# Side-chain replacements in a minibinder against a DUF3297 family protein

The target is a DUF3297 family protein from Acetobacteraceae, or possibly one domain of it. Its binding site combines strands and loops, with hydrophobic side chains lying among arginines and lysines. All structures and binding effects described here are predicted rather than measured, and may be mistaken.

Target sequence: MTDANLPDRLSTDPSSPFHDAELLARGIGIRFRGAERTNVEEYCVSEGWVRVSLGNKVDRKGKPLTMKLTGPVEPYLREQD

Starting binder, 85 residues: SRRRRLADAVEAIKEIIIEAFRQENGEDAADILKSDPKLQEVLKDIVEELIERGKISIDEEGQAEMSEETYEEIMEKIEEAIRRR

Structure prediction before any mutation:
């Protein structure tokens, strides 16, 4: 049974219901508006956005400082076995 | 108050934009942006205007949300302001 499809939504936040540590360990790349984007904490293809982390800064609650950018999202696996 | 909440939103969004600018343009350019009172006033005016136009909002995490087009517009306006100082 083959199940290698990338999810519609994926998060690097361990407390998120969209977190998948096994999938993230395989190496996920993100193209946003046709260009590689790094520091993506979360994406959603169907809604068309990425949440990018802004370095090591944190908000008042100690969560990473982020920004949500809307636009076309294309996740991919960087490495194939 | 509502006025206090708007001012808090402007300051929160400014912090996000400054850090995004640093990541794209480097520490030296960001230091210029942070240290020049005229550039800080320009940034404040840009953020207030875009909030009033509905181009930037606060998301459910308390962070900034905007389209890629709006993001690019902000970065370009800051770069132009630096060149003209």
């Amino acid at each position: 049974m083959t199940d290698a499809n990338l999810p519609d939504r994926l998060s690097t936040d361990p407390s998120s219901p969209f977190h998948d540590a096994e999938l993230l360990a395989r190496g996920i790349g993100i193209r946003f508006r046709g260009a590689e984007r790094t520091n993506v904490e979360e994406y959603c293809v169907s809604e068309g956005w990425v949440r990018v982390s802004l370095g090591n800064k944190v908000d008042r609650k100690g969560k990473p400082l982020t920004m949500k950018l809307t636009g076309p999202v294309e996740p991919y696996l960087r490495e194939q076995d | 108050s509502r006025r206090r909440r708007l001012a808090d939103a402007v300051e929160a969004i400014k912090e996000i934009i400054i850090e995004a600018f640093r990541q794209e343009n480097g520490e030296d350019a960001a230091d210029i942006l942070k240290s020049d009172p005229k550039l800080q006033e320009v940034l404040k005016d840009i953020v207030e205007e875009l909030i009033e136009r509905g181009k930037i909002s606060i998301d459910e995490e308390g962070q900034a949300e905007m389209s890629e087009e709006t993001y690019e517009e902000i970065m370009e306006k800051i770069e132009e302001a630096i060149r003209r100082r």

The binder begins with I16, E19 and Q23 of helix 1 against target L54. Its strand 2 pairs with the target backbone at K68 and T70, and its helix 4 faces target R33 and R37. Each mutant is built on the running best, initially this design. Residues belong to the binder unless identified as the target's.

Mutant 1. One would expect the D59W, E61D, E69Y, Y71F variant to bind more weakly than the starting design. Tryptophan at 59, in strand 1, cannot keep the salt bridge to target R51. F71 in helix 4 stays on target L69 but trades target M67 for R37. Y69 makes no lasting contact, and loop residue D61 only grazes the target. The whole binder shifts, so no single replacement can be blamed.

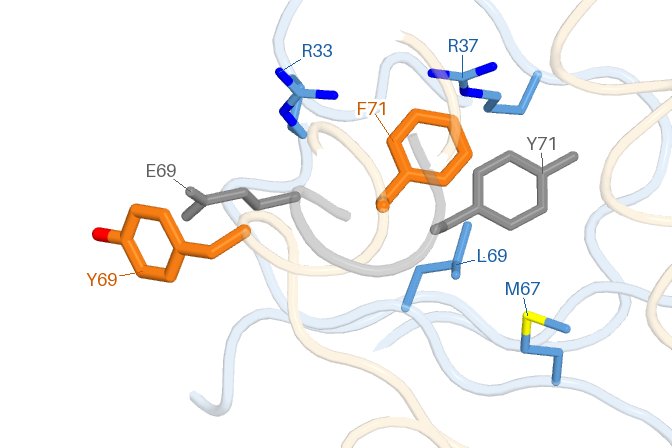
Y71F and E69Y near target R33, R37, M67 and L69, with old side chains gray, new ones orange and target residues blue. Here and below, any dashes link polar atoms that lie close in one sampled model; a bond that most other predictions lack is treated as absent in the text.

Mutant 2. Engineered into the running best, E68G is predicted to tighten binding greatly. The glutamate in helix 4 packs against target F32 and R33 and pairs with target R37; glycine keeps only the backbone hydrogen bond to target T70. Elsewhere, E24 takes over the bridge to target R37, A20 reaches target M67 and Q23 bonds to the backbone of target S53, while D59 loses target R51. Removing a side chain beside the strand pairing may let the binder settle more comfortably. This mutant becomes the running best.

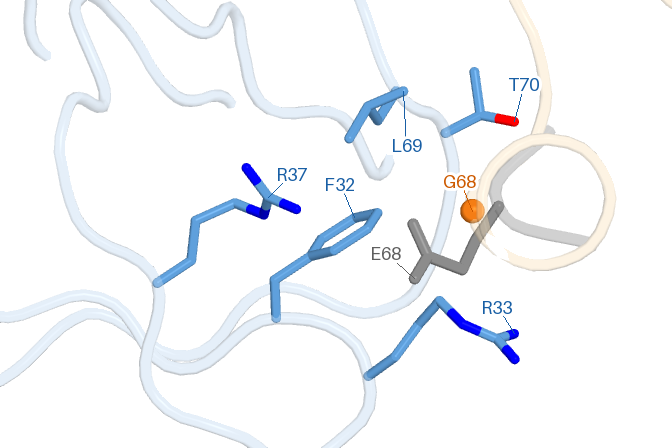
E68G with target F32, R33, R37, L69 and T70.

Mutant 3. Given E11R, A12F, Q23V and E65V, the model would expect improved binding. V23 gives up the hydrogen bond to target S53 but stays against target L54, a suitable partner for a nonpolar side chain. V65 rests on target K68 as the glutamate did, and valine favors strand structure. Positions 11 and 12 in helix 1 make no steady contact before or after. D59 now pairs with target K68, and M66 moves from target L69 to M67. The credit cannot be divided, and all four replacements are carried forward.

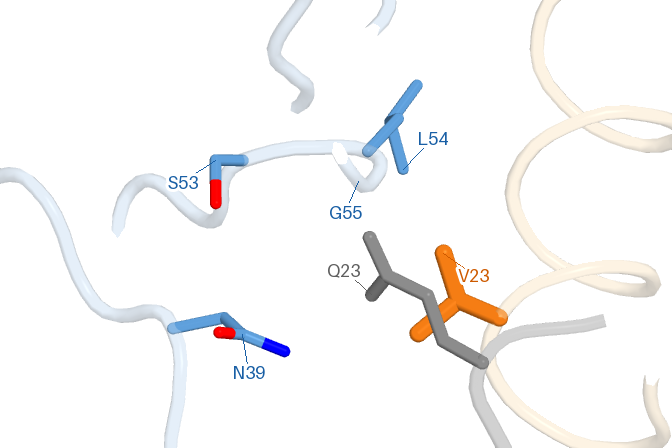
Q23V with target N39, S53, L54 and G55.

Mutant 4. One would expect the E19D, A20Y, Q63Y, S67Y variant to bind far more weakly than the running best. The bulky Y20 spreads over target V52, S53, L54 and M67, but I16 loses target L54 and L65, and the shorter D19 retains only target L65. In strand 2, Y63 exchanges a hydrogen bond to target T66 for packing on target R51 and K68, and Y67 leans on target T70. The added bulk may displace better-fitting contacts.

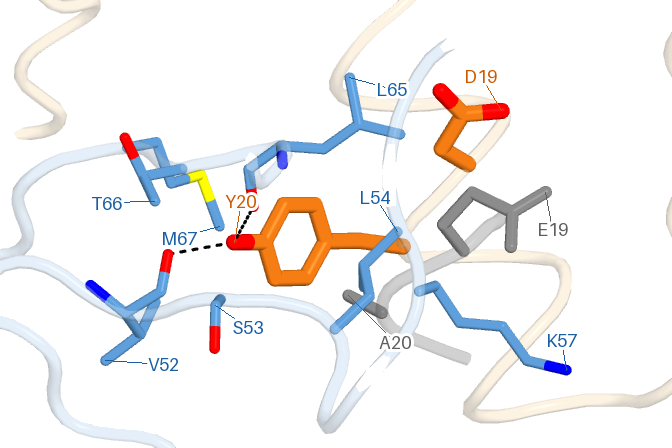
A20Y and E19D with target V52, S53, L54, K57, L65 and M67.

Mutant 5. Introduced together, E19D, A64D, V65M and E69D are predicted to loosen binding severely. The model cannot place this binder reliably, so its contacts are unknown. In the running best, E19 lies on target L54, K57 and L65, A64 and V65 meet target K68, and E69 skims target R33. A charge at 64 might disturb the strand pairing, but this is conjecture.

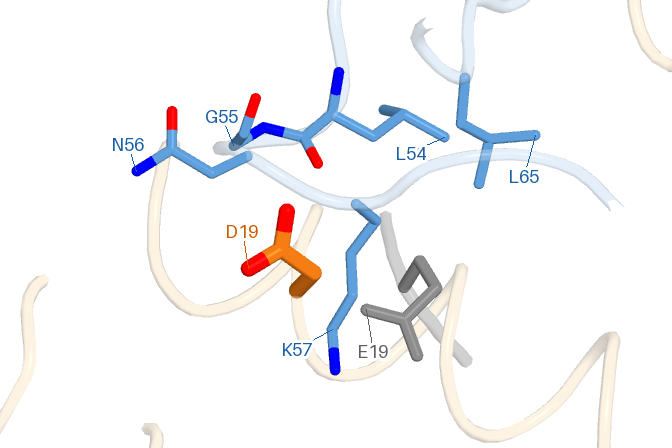
E19D with target L54, G55, N56, K57 and L65.

Mutant 6. Given E80R, the model would expect essentially unaltered binding. Neither side chain at this helix 4 position holds on to the target, which probably explains why reversing the charge matters so little. The running best keeps E80.

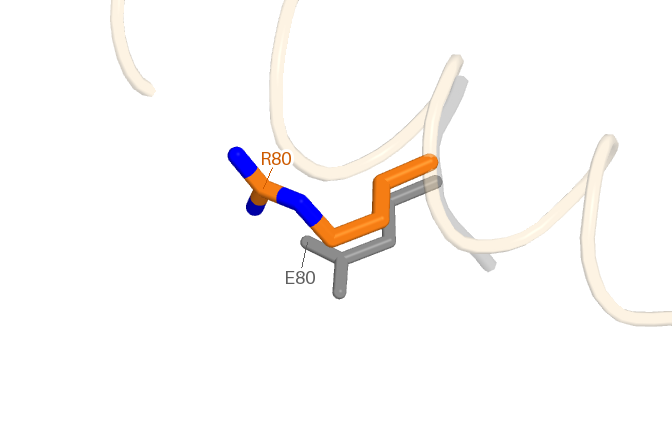
E80R, with no target residue near enough to draw.

Mutant 7. One would expect the E24D, D59M, E69Q, E72Q variant to bind more weakly. D24 still pairs with target R37, but M59 loses the bridge to target K68. Q72 reduces a salt bridge with target R33 to a hydrogen bond, and Q69 remains at the margin. Removing negative charge opposite a basic surface is a plausible cause.

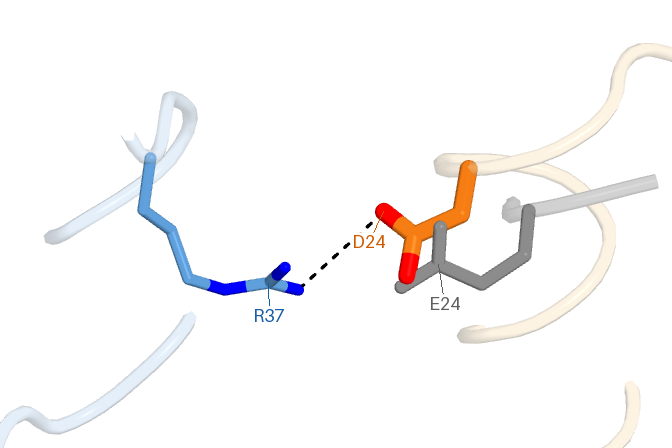
E24D with target R37.

Mutant 8. Engineered into the running best, E69D is predicted to preserve binding. Aspartate forms a salt bridge with target R33, which glutamate only brushes. E72 already pairs with that arginine, so another partner may add little. The replacement is not retained.

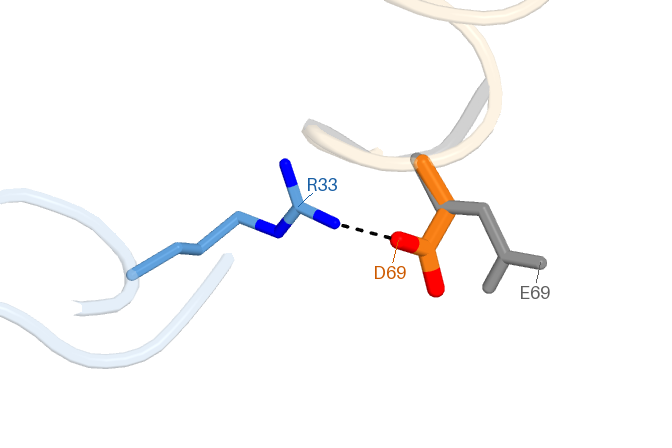
E69D with target R33.

Mutant 9. Given I16P, the model would expect diminished binding. Isoleucine packs into the hydrophobic patch of target L54, L65 and M67, whereas proline hardly reaches it. Proline also lacks the amide hydrogen needed within a helix, so both poorer packing and distortion of helix 1 may contribute.

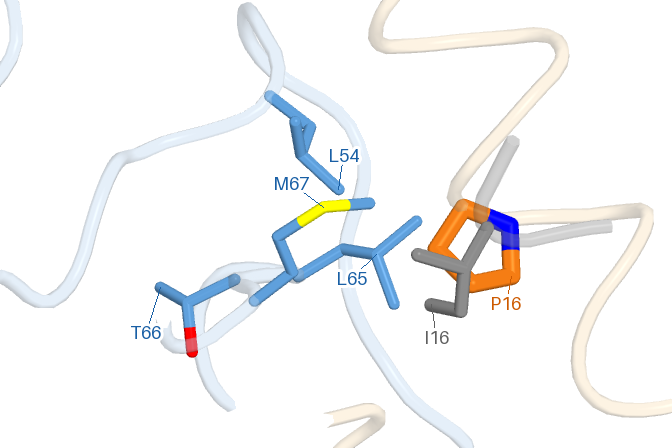
I16P with target L54, L65, T66 and M67.

Mutant 10. One would expect the E19Q, D59L, Q63L, M66D variant to bind far more weakly. No dependable arrangement of the complex emerges. The leucines cannot reproduce the salt bridge from D59 to target K68 or the hydrogen bond from Q63 to target T66. Position 19 loses its charge near target K57, and position 66 gains one where methionine lay on target M67. Any of these could contribute.

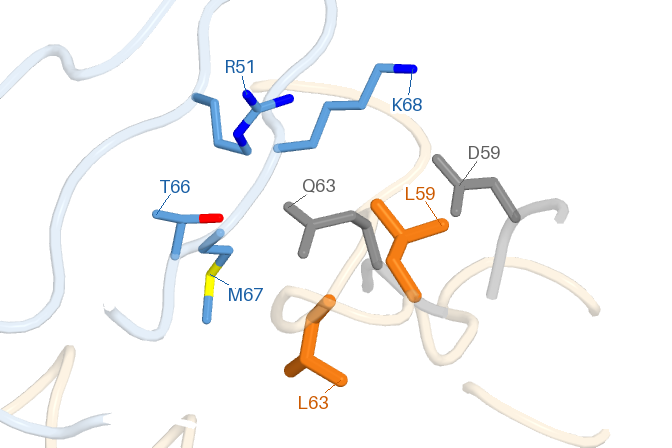
Q63L and D59L with target R51, T66, M67 and K68.

Mutant 11. Combined in the running best, I16F, V23S, D59Y and S67H are predicted to loosen binding greatly. F16 keeps target L54 and M67 but exchanges target L65 for V52. S23 leaves target L54, Y59 loses target K68, and H67 scarcely meets target T70. The binder shifts, bringing F12 and I13 onto the hydrophobic patch while breaking the backbone bond from G68 to target T70. The new packing apparently cannot make up for these losses.

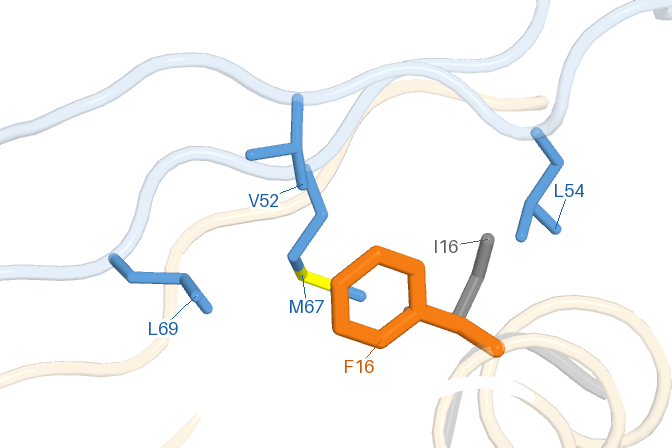
I16F with target V52, L54, M67 and L69, the old binder overlaid on the new pose.

Mutant 12. Given I16L, A64K, M66A and Y71L, the model would expect greatly diminished binding. L16 touches the same patch as isoleucine, and K64 and A66 keep their backbone bonds. However, A66 and L71 both lose target M67, V23 leaves target L54, and D59 no longer pairs with target K68. Strand pairing alone seems insufficient when the surrounding side-chain contacts weaken.

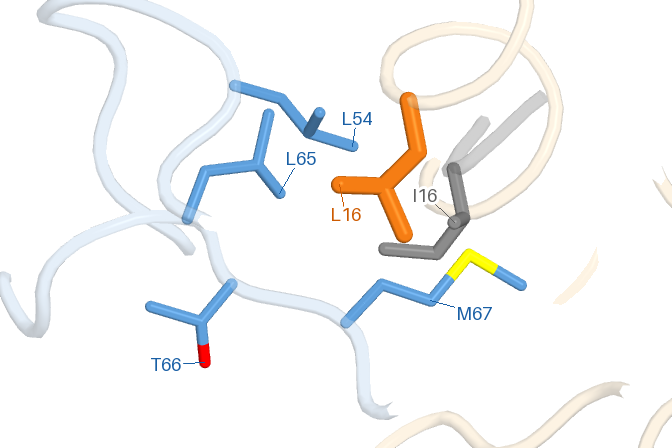
I16L with target L54, L65, T66 and M67.

Mutant 13. One would expect the M66N variant to bind more weakly than the running best. Asparagine keeps the backbone bonds to target K68 and T70 but no longer packs on target M67. This single replacement suggests that a long nonpolar side chain suits the position better than a short polar one.

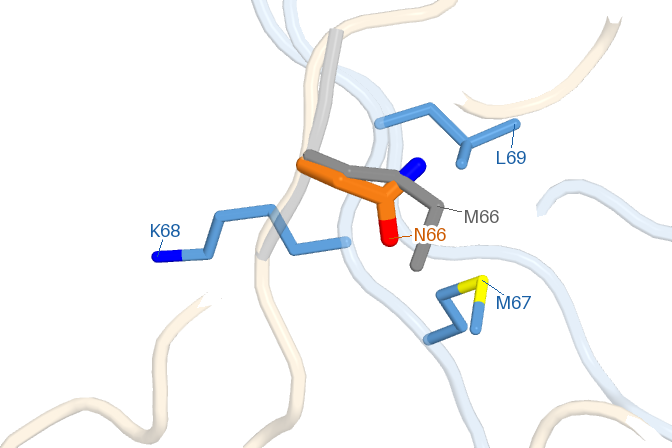
M66N with target M67, K68 and L69.

Mutant 14. Engineered into the running best, E15Q, R22N, E24V and S67T are predicted to leave binding much as it is. N22 drops a hydrogen bond to the backbone of target L54 but also removes a positive charge near target K57. V24 loses the bridge to target R37, while Q15 and T67 make only glancing contact. These effects may be small or may cancel. M66 also loses target M67, so that contact may not fully explain the M66N result. None of the four is kept.

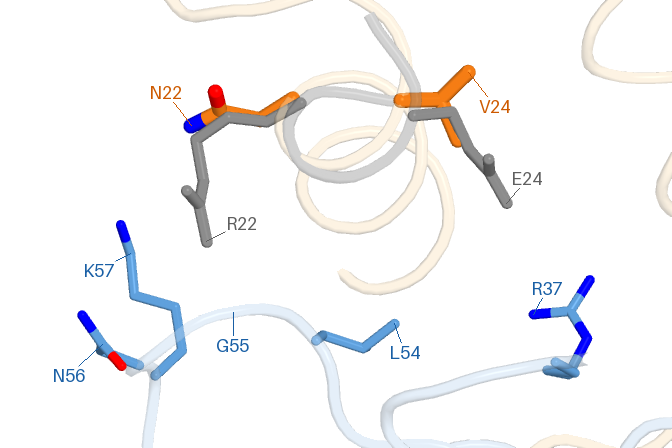
R22N and E24V with target R37, L54, G55, N56 and K57.

Mutant 15. Given Y71H, the model would expect binding that is little changed. The smaller histidine ring packs on target M67 and L69 as tyrosine does, suggesting that the phenolic group is unnecessary. Y71 remains in the running best.

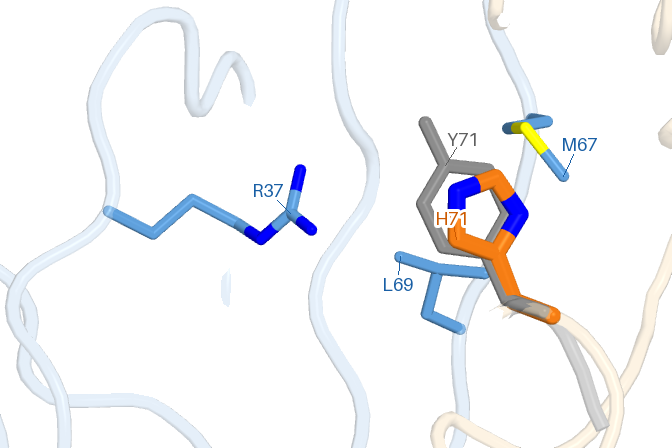
Y71H with target R37, M67 and L69.

Mutant 16. One would expect the E72D variant to bind about as tightly as the running best. The shorter acid still forms the salt bridge with target R33, whose flexible side chain can presumably accommodate either length. E72 stays.

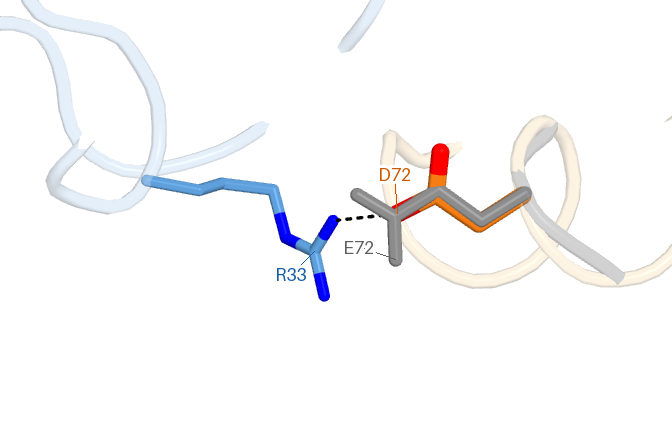
E72D with target R33.

Mutant 17. Introduced alone, Y71A is predicted to preserve binding. Alanine loses target M67 and only grazes target L69, and the bridge from E24 to target R37 also disappears. The contacts do not explain this tolerance, but the ring at 71 appears dispensable. The running best is unchanged.

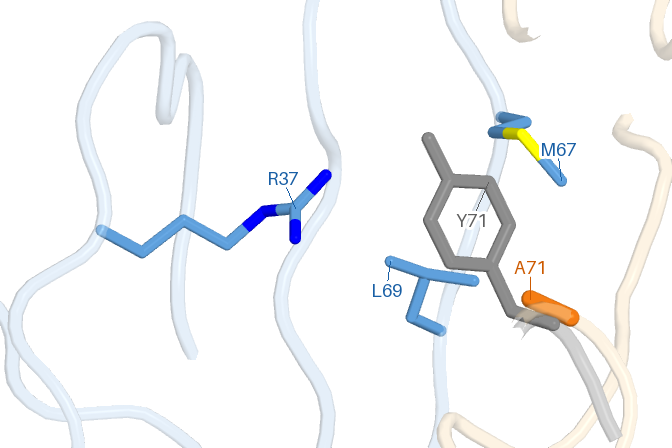
Y71A with target R37, M67 and L69.

Mutant 18. Given E19F, R22Q, M66V and Y71W, the model would expect diminished binding. F19 keeps target K57 and L65 but loses target L54, as does Q22. V66 maintains the strand pairing without reaching target M67, while W71 packs much as tyrosine does. Since other replacements at 22 and 71 are tolerated, positions 19 and 66 are the likelier causes.

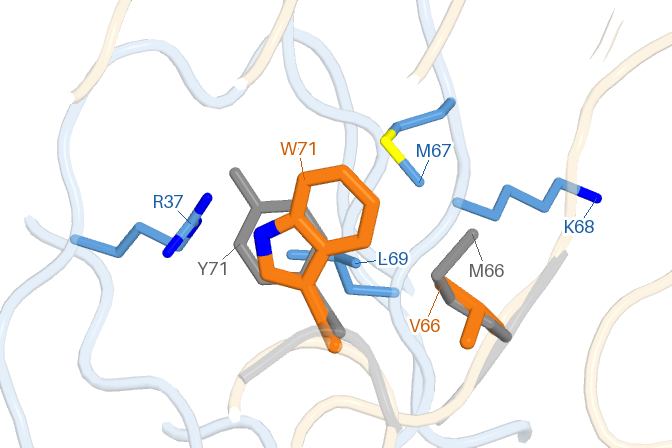
M66V and Y71W with target R37, M67, K68 and L69.

The best design overall is mutant 3, which carries E11R, A12F, Q23V, E65V and E68G and is predicted to bind far more tightly than the starting design, with a confidently modelled interface.

Final sequence: SRRRRLADAVRFIKEIIIEAFRVENGEDAADILKSDPKLQEVLKDIVEELIERGKISIDEEGQAVMSGETYEEIMEKIEEAIRRR

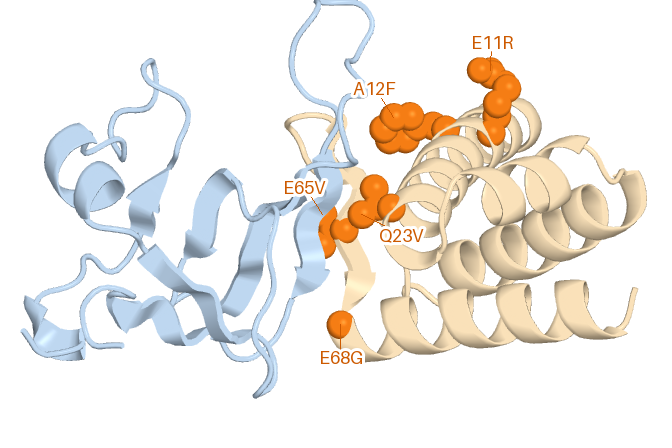
The final complex, with the target pale blue, the binder pale orange and side chains that differ from the start as orange spheres.

The predictions favor a binder whose backbone at 64, 66 and 68 pairs with target K68 and T70, and which covers the hydrophobic patch of target L54, L65 and M67. The clearest preferences are glycine over glutamate at 68, isoleucine over proline at 16, and methionine over asparagine at 66. Combined replacements give weaker support for valine at 23 and 65, glutamate at 19, glutamine at 63 near target T66, and an acid at 59 facing target K68. Either acid serves at 69 and 72 near target R33, and positions 71 and 80 tolerate the single replacements tried. The predictions argue against proline within helix 1, short side chains at 66, removing several acids at once, and crowding the hydrophobic patch with aromatic rings at 16 or 20, though these last two effects are never isolated.